Antibody Fv design against a bacterial DUF1364 family protein

Target, a bacterial DUF1364 family protein: MNWRSEKLLAAARDLPCQRCGASDGTVVAAHSNQLRDGKGRSIKAHDYRIAALCYRCHMEIDQGSKMSREERVEAWESAHRRTIGALFEAGRIVCNGR

Starting Fv, with residues numbered sequentially along each chain: VH: QVQLTESGPGLVAPSQSLSITCTVSGFSLEGVEIHWVRQPPGKGLEWLVVIFNVGSTGYNSALKSRLSISKDNSKSQVFLKMNSLQTDDTAMYYCARGVSMSYWGQGTTLTVSS VL: DIELTQSPATLSVTPGDSVSLSCRASQSTFGELHWYQQKSHESPRLLIKYVSTLESGIPSRFSGSGSGTDFTLSINSVETEDFGMYFCQQREVQSATFGGGTKLEIK

The two are predicted to dock like this:
Amino acid sequence: MNWRSEKLLAAARDLPCQRCGASDGTVVAAHSNQLRDGKGRSIKAHDYRIAALCYRCHMEIDQGSKMSREERVEAWESAHRRTIGALFEAGRIVCNGR
Amino acid sequence: QVQLTESGPGLVAPSQSLSITCTVSGFSLEGVEIHWVRQPPGKGLEWLVVIFNVGSTGYNSALKSRLSISKDNSKSQVFLKMNSLQTDDTAMYYCARGVSMSYWGQGTTLTVSS
Amino acid sequence: DIELTQSPATLSVTPGDSVSLSCRASQSTFGELHWYQQKSHESPRLLIKYVSTLESGIPSRFSGSGSGTDFTLSINSVETEDFGMYFCQQREVQSATFGGGTKLEIK
């Protein structure tokens, strides 16, 4: 069963686009399309494998014909790392432990 | 097959404006971002500006008031403009492609001199 | 604004030596730290992306490591073709910064 957190998705939607920097009200928590992240037919990847992307960047990375698959994966992975980092620095993600 | 080629005026007088073009081939500007980076003679690299595939931009904060970037996707061209040139703007100017700047042009030299 | 401090400024070595070049960032990069080589009269060339990922076509004697704010480019057994400038670069969403560079020169 893939990991799910609506709170994490909502927190990601509060960020500017982690590819182009847009704060245009269209930012979504874009899931990975990679099978190793739990992606399947009609099954989204784990909610911890998300990137905050505006509508246009999300379209180009997910469905665009102007980028190779390798370029789309690289762009998504970069945006994902920035998303998680930004959420930790903003205190939206915290580590609870000793 | 991926190519970036910079072209510009070569020599410009102080206080004038620079306009440099990056012409690309082997890919679409609608798919990737383009950066401008400069290198003064004998010195290191200074990042200037990015234009994203979707048209948004980011600027070096120290130079933002003097820089602008635009592109024409149909001509496969990216345009850098810099105002109020001084002698310390003398440098090699490169365009580079992608999130990690994996492809670079050969550069074009700008000399700012009276 | 993020600053990158590279050290040493110059490193003089004999071919066959193994070396490490340092890059220190003023803030965490979230893995957006890249390394470039620039030989005399050439454009920069990407060597290592995302701290430790070797770019296609780059010899395996190059490697990258580090985390947080401290990063290292290592060259195992320097070859004569390796002499030149090395730059680290840190990427933010809408900006990038290069370090001042390390010159690798023959002793």

All structures and binding outcomes described here were computed, not measured.

Mutant 1. Per the model, light-chain E32W+V93I probably impaired recognition of the target severely. In the starting design, light-chain E32 in CDR-L1 hydrogen-bonded to target S78 and formed salt bridges with target R81 and R82, while light-chain V93 in CDR-L3 lay against target Q18 and R82. The mutant could not be placed reliably on the target. Tryptophan removed the negative charge facing the arginines, and both swaps added bulk near target R82. Either could have been responsible, and the starting design remained the parent sequence.

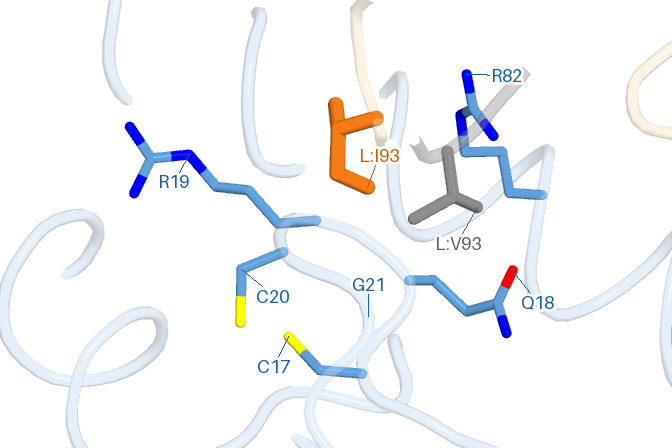
Light-chain V93I near target Q18, C20 and R82, with the old side chain in gray, the new one in orange and target residues in blue. Here and below, any dashes link polar atoms that lie close in one sampled model; only those that persist from model to model count as bonds in the text.

Mutant 2. For heavy-chain E30Y, the call was that predicted binding went down. Heavy-chain E30 in CDR-H1 had rested against target loop residue K66 and paired with its charge. With tyrosine there, the model settled on no dependable binding mode. An aromatic ring can lie along a lysine side chain but cannot form a salt bridge, so the missing charge was a plausible cause. The swap was dropped.

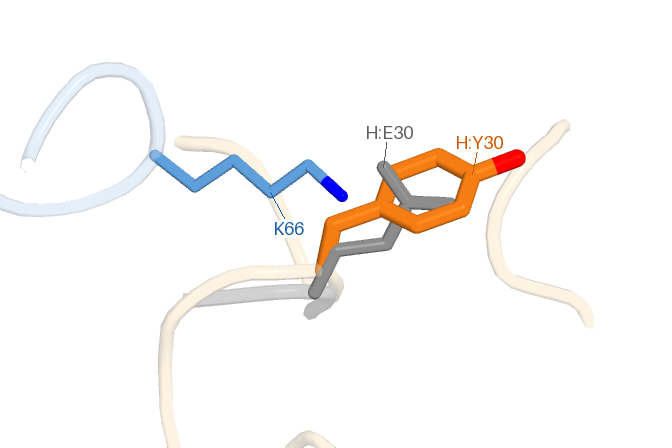
Heavy-chain E30Y beside target K66.

Mutant 3. Next to the parent sequence, the light-chain E92Y variant was predicted to bind the target far worse. Light-chain E92 in CDR-L3 had hydrogen-bonded to target R82 through its backbone, and the mutant's placement was too uncertain to yield contacts. Tyrosine has the same backbone atoms, so the old contact did not directly explain the result. The large ring may have disturbed the shape of the loop. The parent sequence was kept.

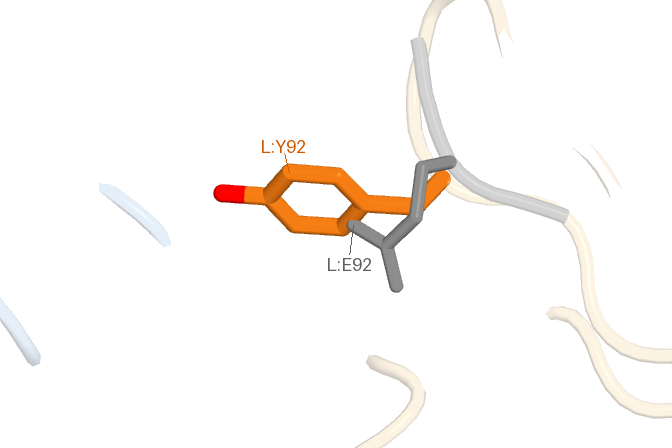
Light-chain E92Y, with no target residue near enough to be drawn.

Mutant 4. According to the model, heavy-chain S56N probably enhanced recognition of the target. Heavy-chain S56 in CDR-H2 had hydrogen-bonded to the backbone of target C20. Asparagine kept that bond and also made close contact with C20, although the backbone hydrogen bond from heavy-chain V54 to target R56 disappeared. A slightly longer polar side chain seemed to suit this target loop, covering more of it while still satisfying its backbone. This mutant became the parent sequence.

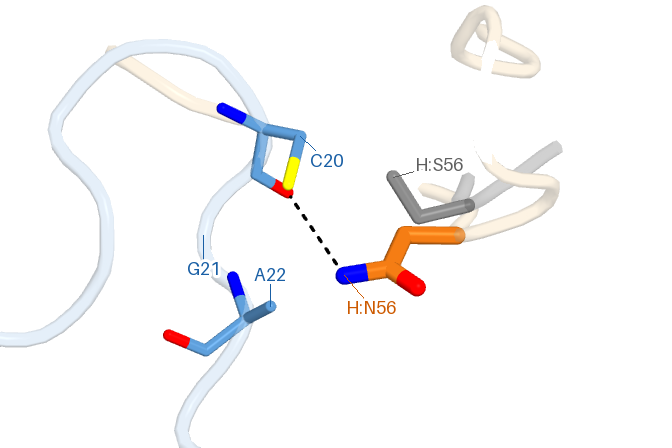
Heavy-chain S56N next to target C20, G21 and A22.

Mutant 5. The call on heavy-chain F52L was that predicted binding fell steeply. The ring of heavy-chain F52 in CDR-H2 had lain against target R19 and C20, and the leucine version gave no trustworthy complex. Leucine is also hydrophobic, but it is smaller and lacks the flat face that an aromatic ring can offer an arginine. This suggested that ring shape mattered here. The swap was not carried forward.

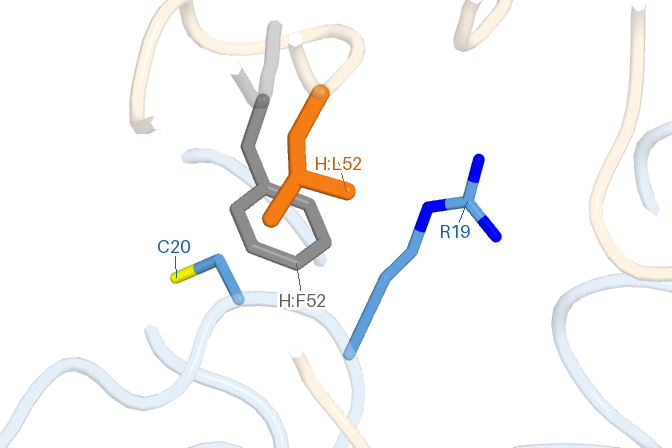
Heavy-chain F52L with target R19 and C20.

Mutant 6. Compared with the parent sequence, the heavy-chain G55E variant was expected to bind about equally well. Heavy-chain G55 in CDR-H2 had no consistent contact with the target, and glutamate only grazed target R56, without forming a salt bridge. Elsewhere, heavy-chain V32, N53 and V99 came to rest on target K66, R56 and A75, respectively. Heavy-chain N56 lost its hydrogen bond to the target C20 backbone, and light-chain E32 lost its salt bridge with target R81. These gains and losses may have cancelled out, and the parent sequence stayed unchanged.

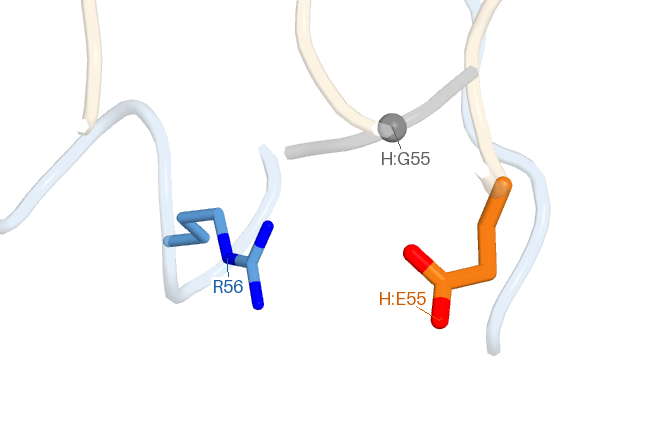
Heavy-chain G55E near target R56.

Mutant 7. Per the model, heavy-chain G31H probably weakened recognition of the target by a wide margin. Heavy-chain G31 in CDR-H1 had only brushed target R19, K66 and M67. Histidine pressed against target E60, K66 and M67 and hydrogen-bonded to target R19 through its backbone, while the salt bridge between light-chain E32 and target R81 was lost. The richer local contacts did not account for the outcome. One possibility was that a side chain here crowded the target or strained a loop shape that glycine allows. Glycine was retained.

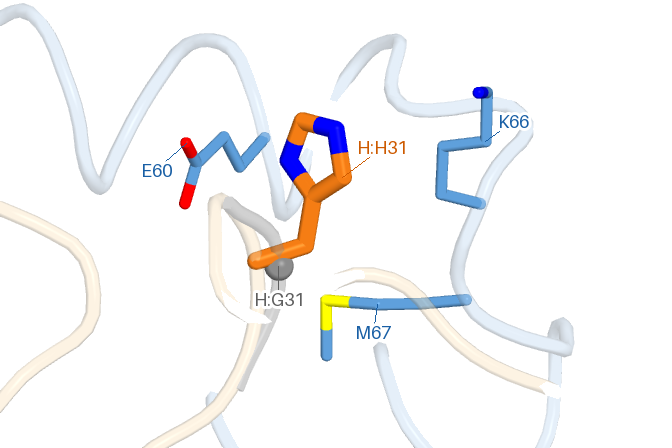
Heavy-chain G31H among target E60, K66 and M67.

Mutant 8. For heavy-chain G31E+F52Y, the computed call was that binding went sharply down. In the parent sequence, heavy-chain G31 sat lightly against target R19, K66 and M67, and heavy-chain F52 covered target R19 and C20. No reliable arrangement emerged for the mutant. Tyrosine preserved the ring, whereas glutamate again filled the glycine position and brought a negative charge near target E60. That made G31E the likelier culprit, though the pair could not establish it. The mutant was set aside.

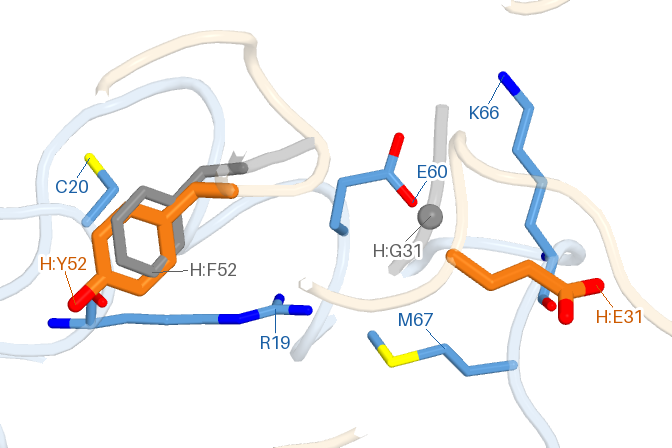
Heavy-chain G31E+F52Y with target R19, C20, E60, K66 and M67.

Mutant 9. Against the parent sequence, the heavy-chain G31N variant was predicted to bind much worse. The glancing contacts of glycine with target R19, K66 and M67 gave way to a complex that the model could not resolve. Asparagine is neutral and fairly small, so neither charge nor a bulky ring was needed for a loss at this position. Together with the histidine and glutamate mutants, this pointed to a need for the small size or backbone freedom of glycine, which stayed in place.

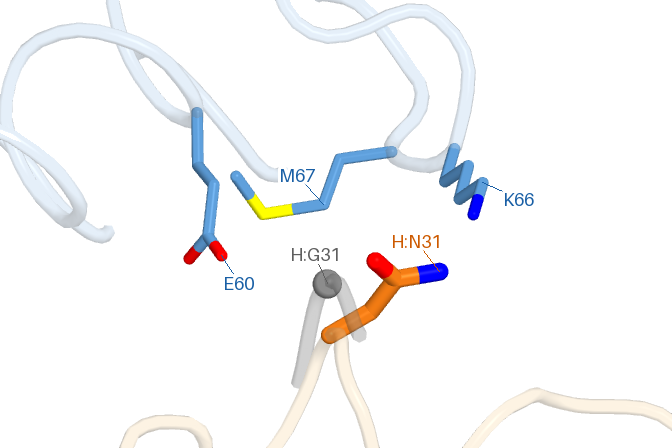
Heavy-chain G31N facing target E60, K66 and M67.

Mutant 10. By the model's estimate, heavy-chain F52I + light-chain V93Q probably impaired recognition of the target greatly. In the parent sequence, heavy-chain F52 contacted target R19 and C20, and light-chain V93 contacted target Q18. The mutant had no well-defined position on the target. Isoleucine removed the ring, as leucine had, and glutamine put a longer, polar side chain against the same target loop. Their separate effects could not be told apart, and neither was kept.

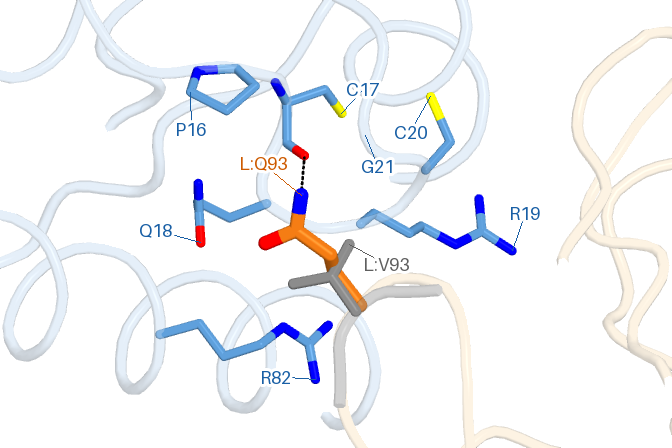
Light-chain V93Q beside the target stretch from P16 to G21 and target R82.

Mutant 11. The call for light-chain E32Q was a large drop in predicted binding. Light-chain E32 had engaged helical target residues S78, R81 and R82, and with glutamine the model found no convincing complex. Glutamine is close to glutamate in size and can still hydrogen-bond, but it cannot form salt bridges. This swap therefore argued that the negative charge itself mattered at this basic patch, a reading that also fitted mutant 1. The parent sequence kept its glutamate.

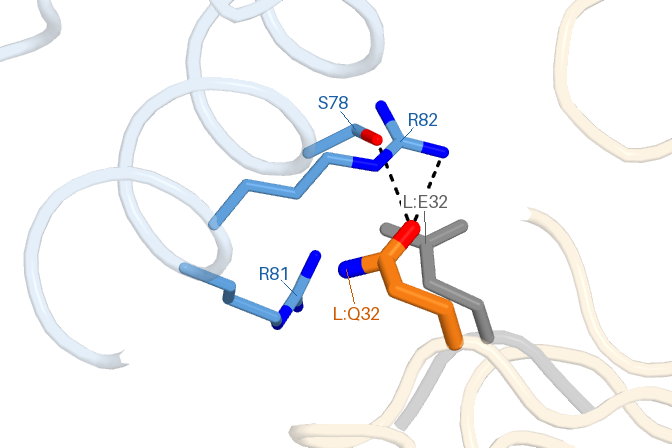
Light-chain E32Q opposite target S78, R81 and R82.

Mutant 12. Next to the parent sequence, the light-chain V93N variant was modelled as binding far worse. Valine had rested on target Q18, whereas asparagine left the placement of the Fv uncertain. The two are similar in size, but asparagine is polar and branches farther from the backbone. A compact hydrophobic side chain probably fitted this spot best, which agreed with the paired mutants carrying isoleucine or glutamine here. The swap was discarded.

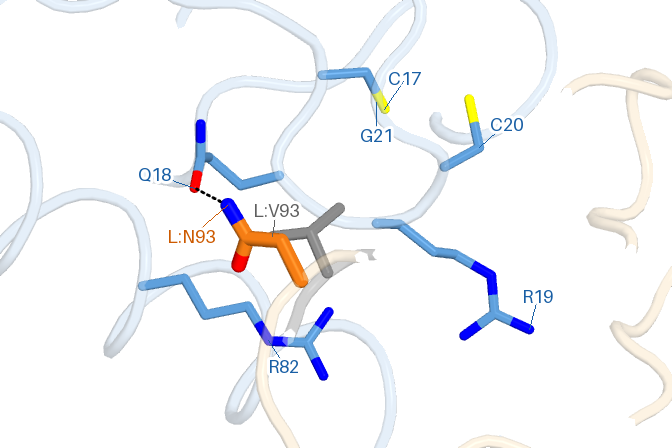
Light-chain V93N near target Q18, C20 and R82.

Mutant 13. Per the model, heavy-chain F52Y + light-chain E92Q probably improved recognition of the target. Heavy-chain Y52 kept the ring contacts with target R19 and C20 and added a hydrogen bond to the R19 backbone. Light-chain position 92 only skimmed target R82, both before and after. Heavy-chain V32 and V99 gained contacts with target M67 and A75, respectively, and light-chain E32 lost its salt bridge with target R81. The tyrosine hydroxyl offered an attractive explanation, but neither swap was tested alone. The result did suggest that G31E was behind the decline in mutant 8, and that light-chain position 92 could do without its charge. Both swaps entered the parent sequence.

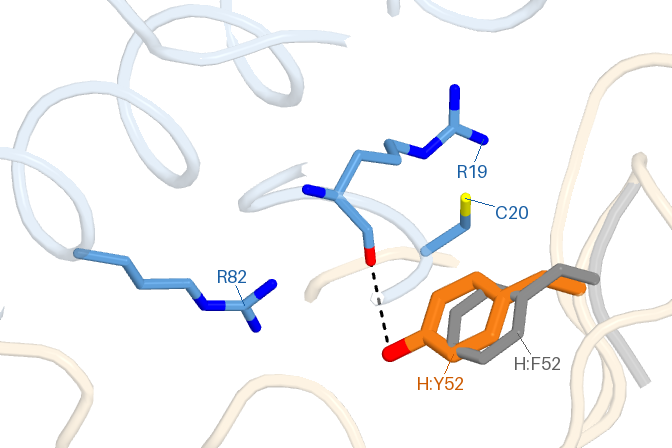
Heavy-chain F52Y, shown with target R19, C20 and R82.

Mutant 14. For heavy-chain V54T, the call was that predicted binding went up. Heavy-chain V54 in CDR-H2 had nestled against target C20 and R56. Threonine preserved both contacts and restored the backbone hydrogen bond to target R56. Heavy-chain N56 also reached target A22 and heavy-chain V99 reached target E74, while light-chain Q94 lost its hydrogen bond to the target C20 backbone. Threonine has nearly the shape of valine, with a hydroxyl in place of a methyl, so it may have kept the fit while better suiting the polar surroundings of the arginine. This mutant became the parent sequence.

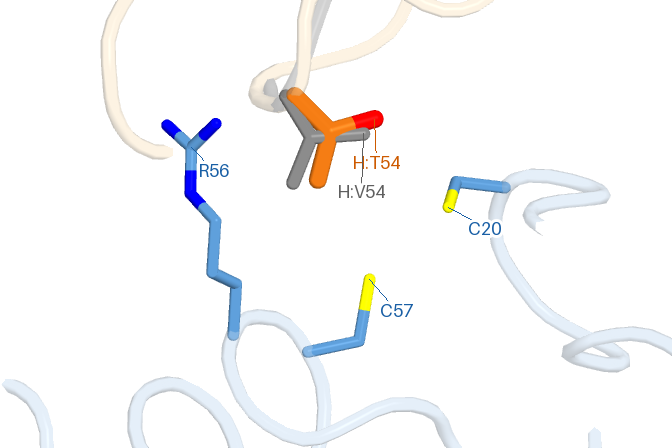
Heavy-chain V54T against target C20, R56 and C57.

Mutant 15. Relative to the parent sequence, the heavy-chain R97K variant was predicted to bind about as well. Heavy-chain R97 in CDR-H3 formed a salt bridge with target E71, and lysine did the same. Heavy-chain E30 regained its contact and salt bridge with target K66, and light-chain E32 regained its salt bridge with target R81, with no clear net benefit. Either positive side chain appeared adequate opposite target E71. Arginine was retained.

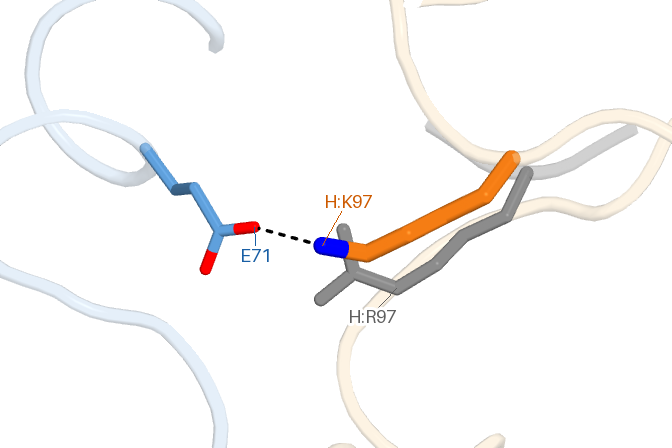
Heavy-chain R97K opposite target E71.

Mutant 16. According to the model, heavy-chain Y52L+N56Y probably impaired recognition of the target badly. Heavy-chain L52 still touched target R19 and C20 but lacked the hydrogen bond that tyrosine made to the R19 backbone. Heavy-chain Y56 lay on target C20 and R56, where asparagine had lain on C20 and A22. Heavy-chain E30 regained its pairing with target K66, and heavy-chain N53 hydrogen-bonded to target R19. However, heavy-chain G31 lost a backbone hydrogen bond to target R19, heavy-chain V32 left target M67, and heavy-chain T54 left target C20. Removing the ring at heavy-chain position 52 echoed mutant 5, although the bulk of the new tyrosine may also have displaced CDR-H2. Neither swap was kept.

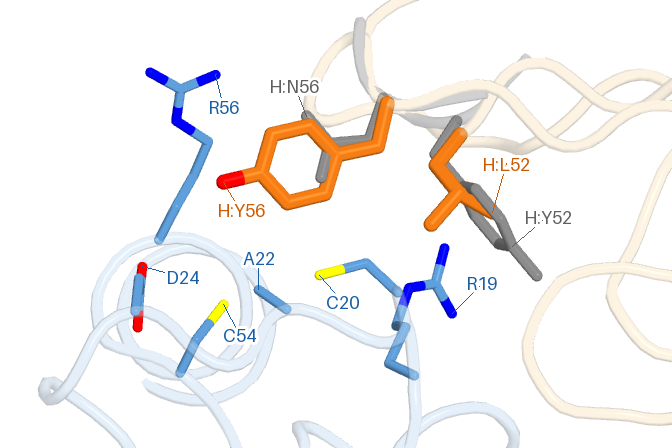
Heavy-chain Y52L+N56Y near target R19, C20, A22 and R56, with the old binder superimposed on the new pose.

The best design overall was mutant 14, carrying heavy-chain F52Y+V54T+S56N and light-chain E92Q. It was predicted to bind far better than the starting design, and its interface was modelled with confidence.

Final Fv sequence: VH: QVQLTESGPGLVAPSQSLSITCTVSGFSLEGVEIHWVRQPPGKGLEWLVVIYNTGNTGYNSALKSRLSISKDNSKSQVFLKMNSLQTDDTAMYYCARGVSMSYWGQGTTLTVSS VL: DIELTQSPATLSVTPGDSVSLSCRASQSTFGELHWYQQKSHESPRLLIKYVSTLESGIPSRFSGSGSGTDFTLSINSVETEDFGMYFCQQRQVQSATFGGGTKLEIK

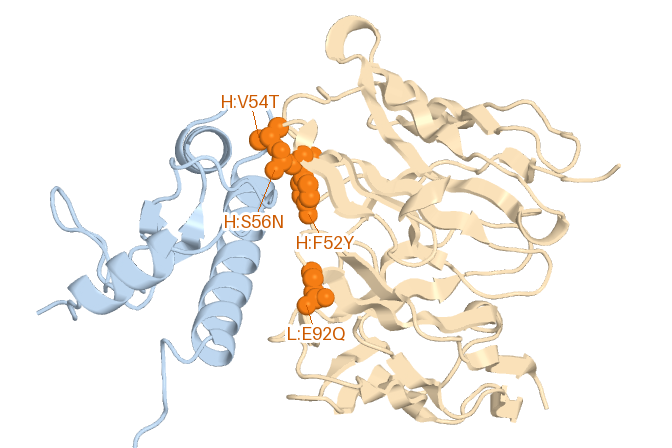
The whole final complex, with the target in pale blue, the Fv in pale orange and the side chains that differ from the start as orange spheres.

The predictions favored a close fit around the target loop from Q18 to A22. This called for an aromatic ring at heavy-chain position 52, which was tyrosine in the best design, and modest polar side chains nearby, threonine at 54 and asparagine at 56. Heavy-chain E33 paired with target R19, glycine suited heavy-chain position 31, and compact hydrophobic valine suited light-chain position 93.

On the target's helices, the predictions favored complementary charges: glutamate at light-chain position 32 for target R82, and arginine or lysine at heavy-chain position 97 for target E71. Glutamate was also preferred to tyrosine at heavy-chain position 30, though its salt bridge with target K66 came and went. Heavy-chain V99 and S100 and light-chain K49 and Y50 surrounded target E74, and light-chain F30 covered target G85 and E89, but these positions were never varied.

The changes to avoid, as predicted, were adding a side chain at heavy-chain position 31, making heavy-chain position 52 aliphatic, neutralizing light-chain E32, making light-chain position 93 polar and placing tyrosine at light-chain position 92. All the predicted gains came from conservative swaps that largely preserved side-chain shape or polarity.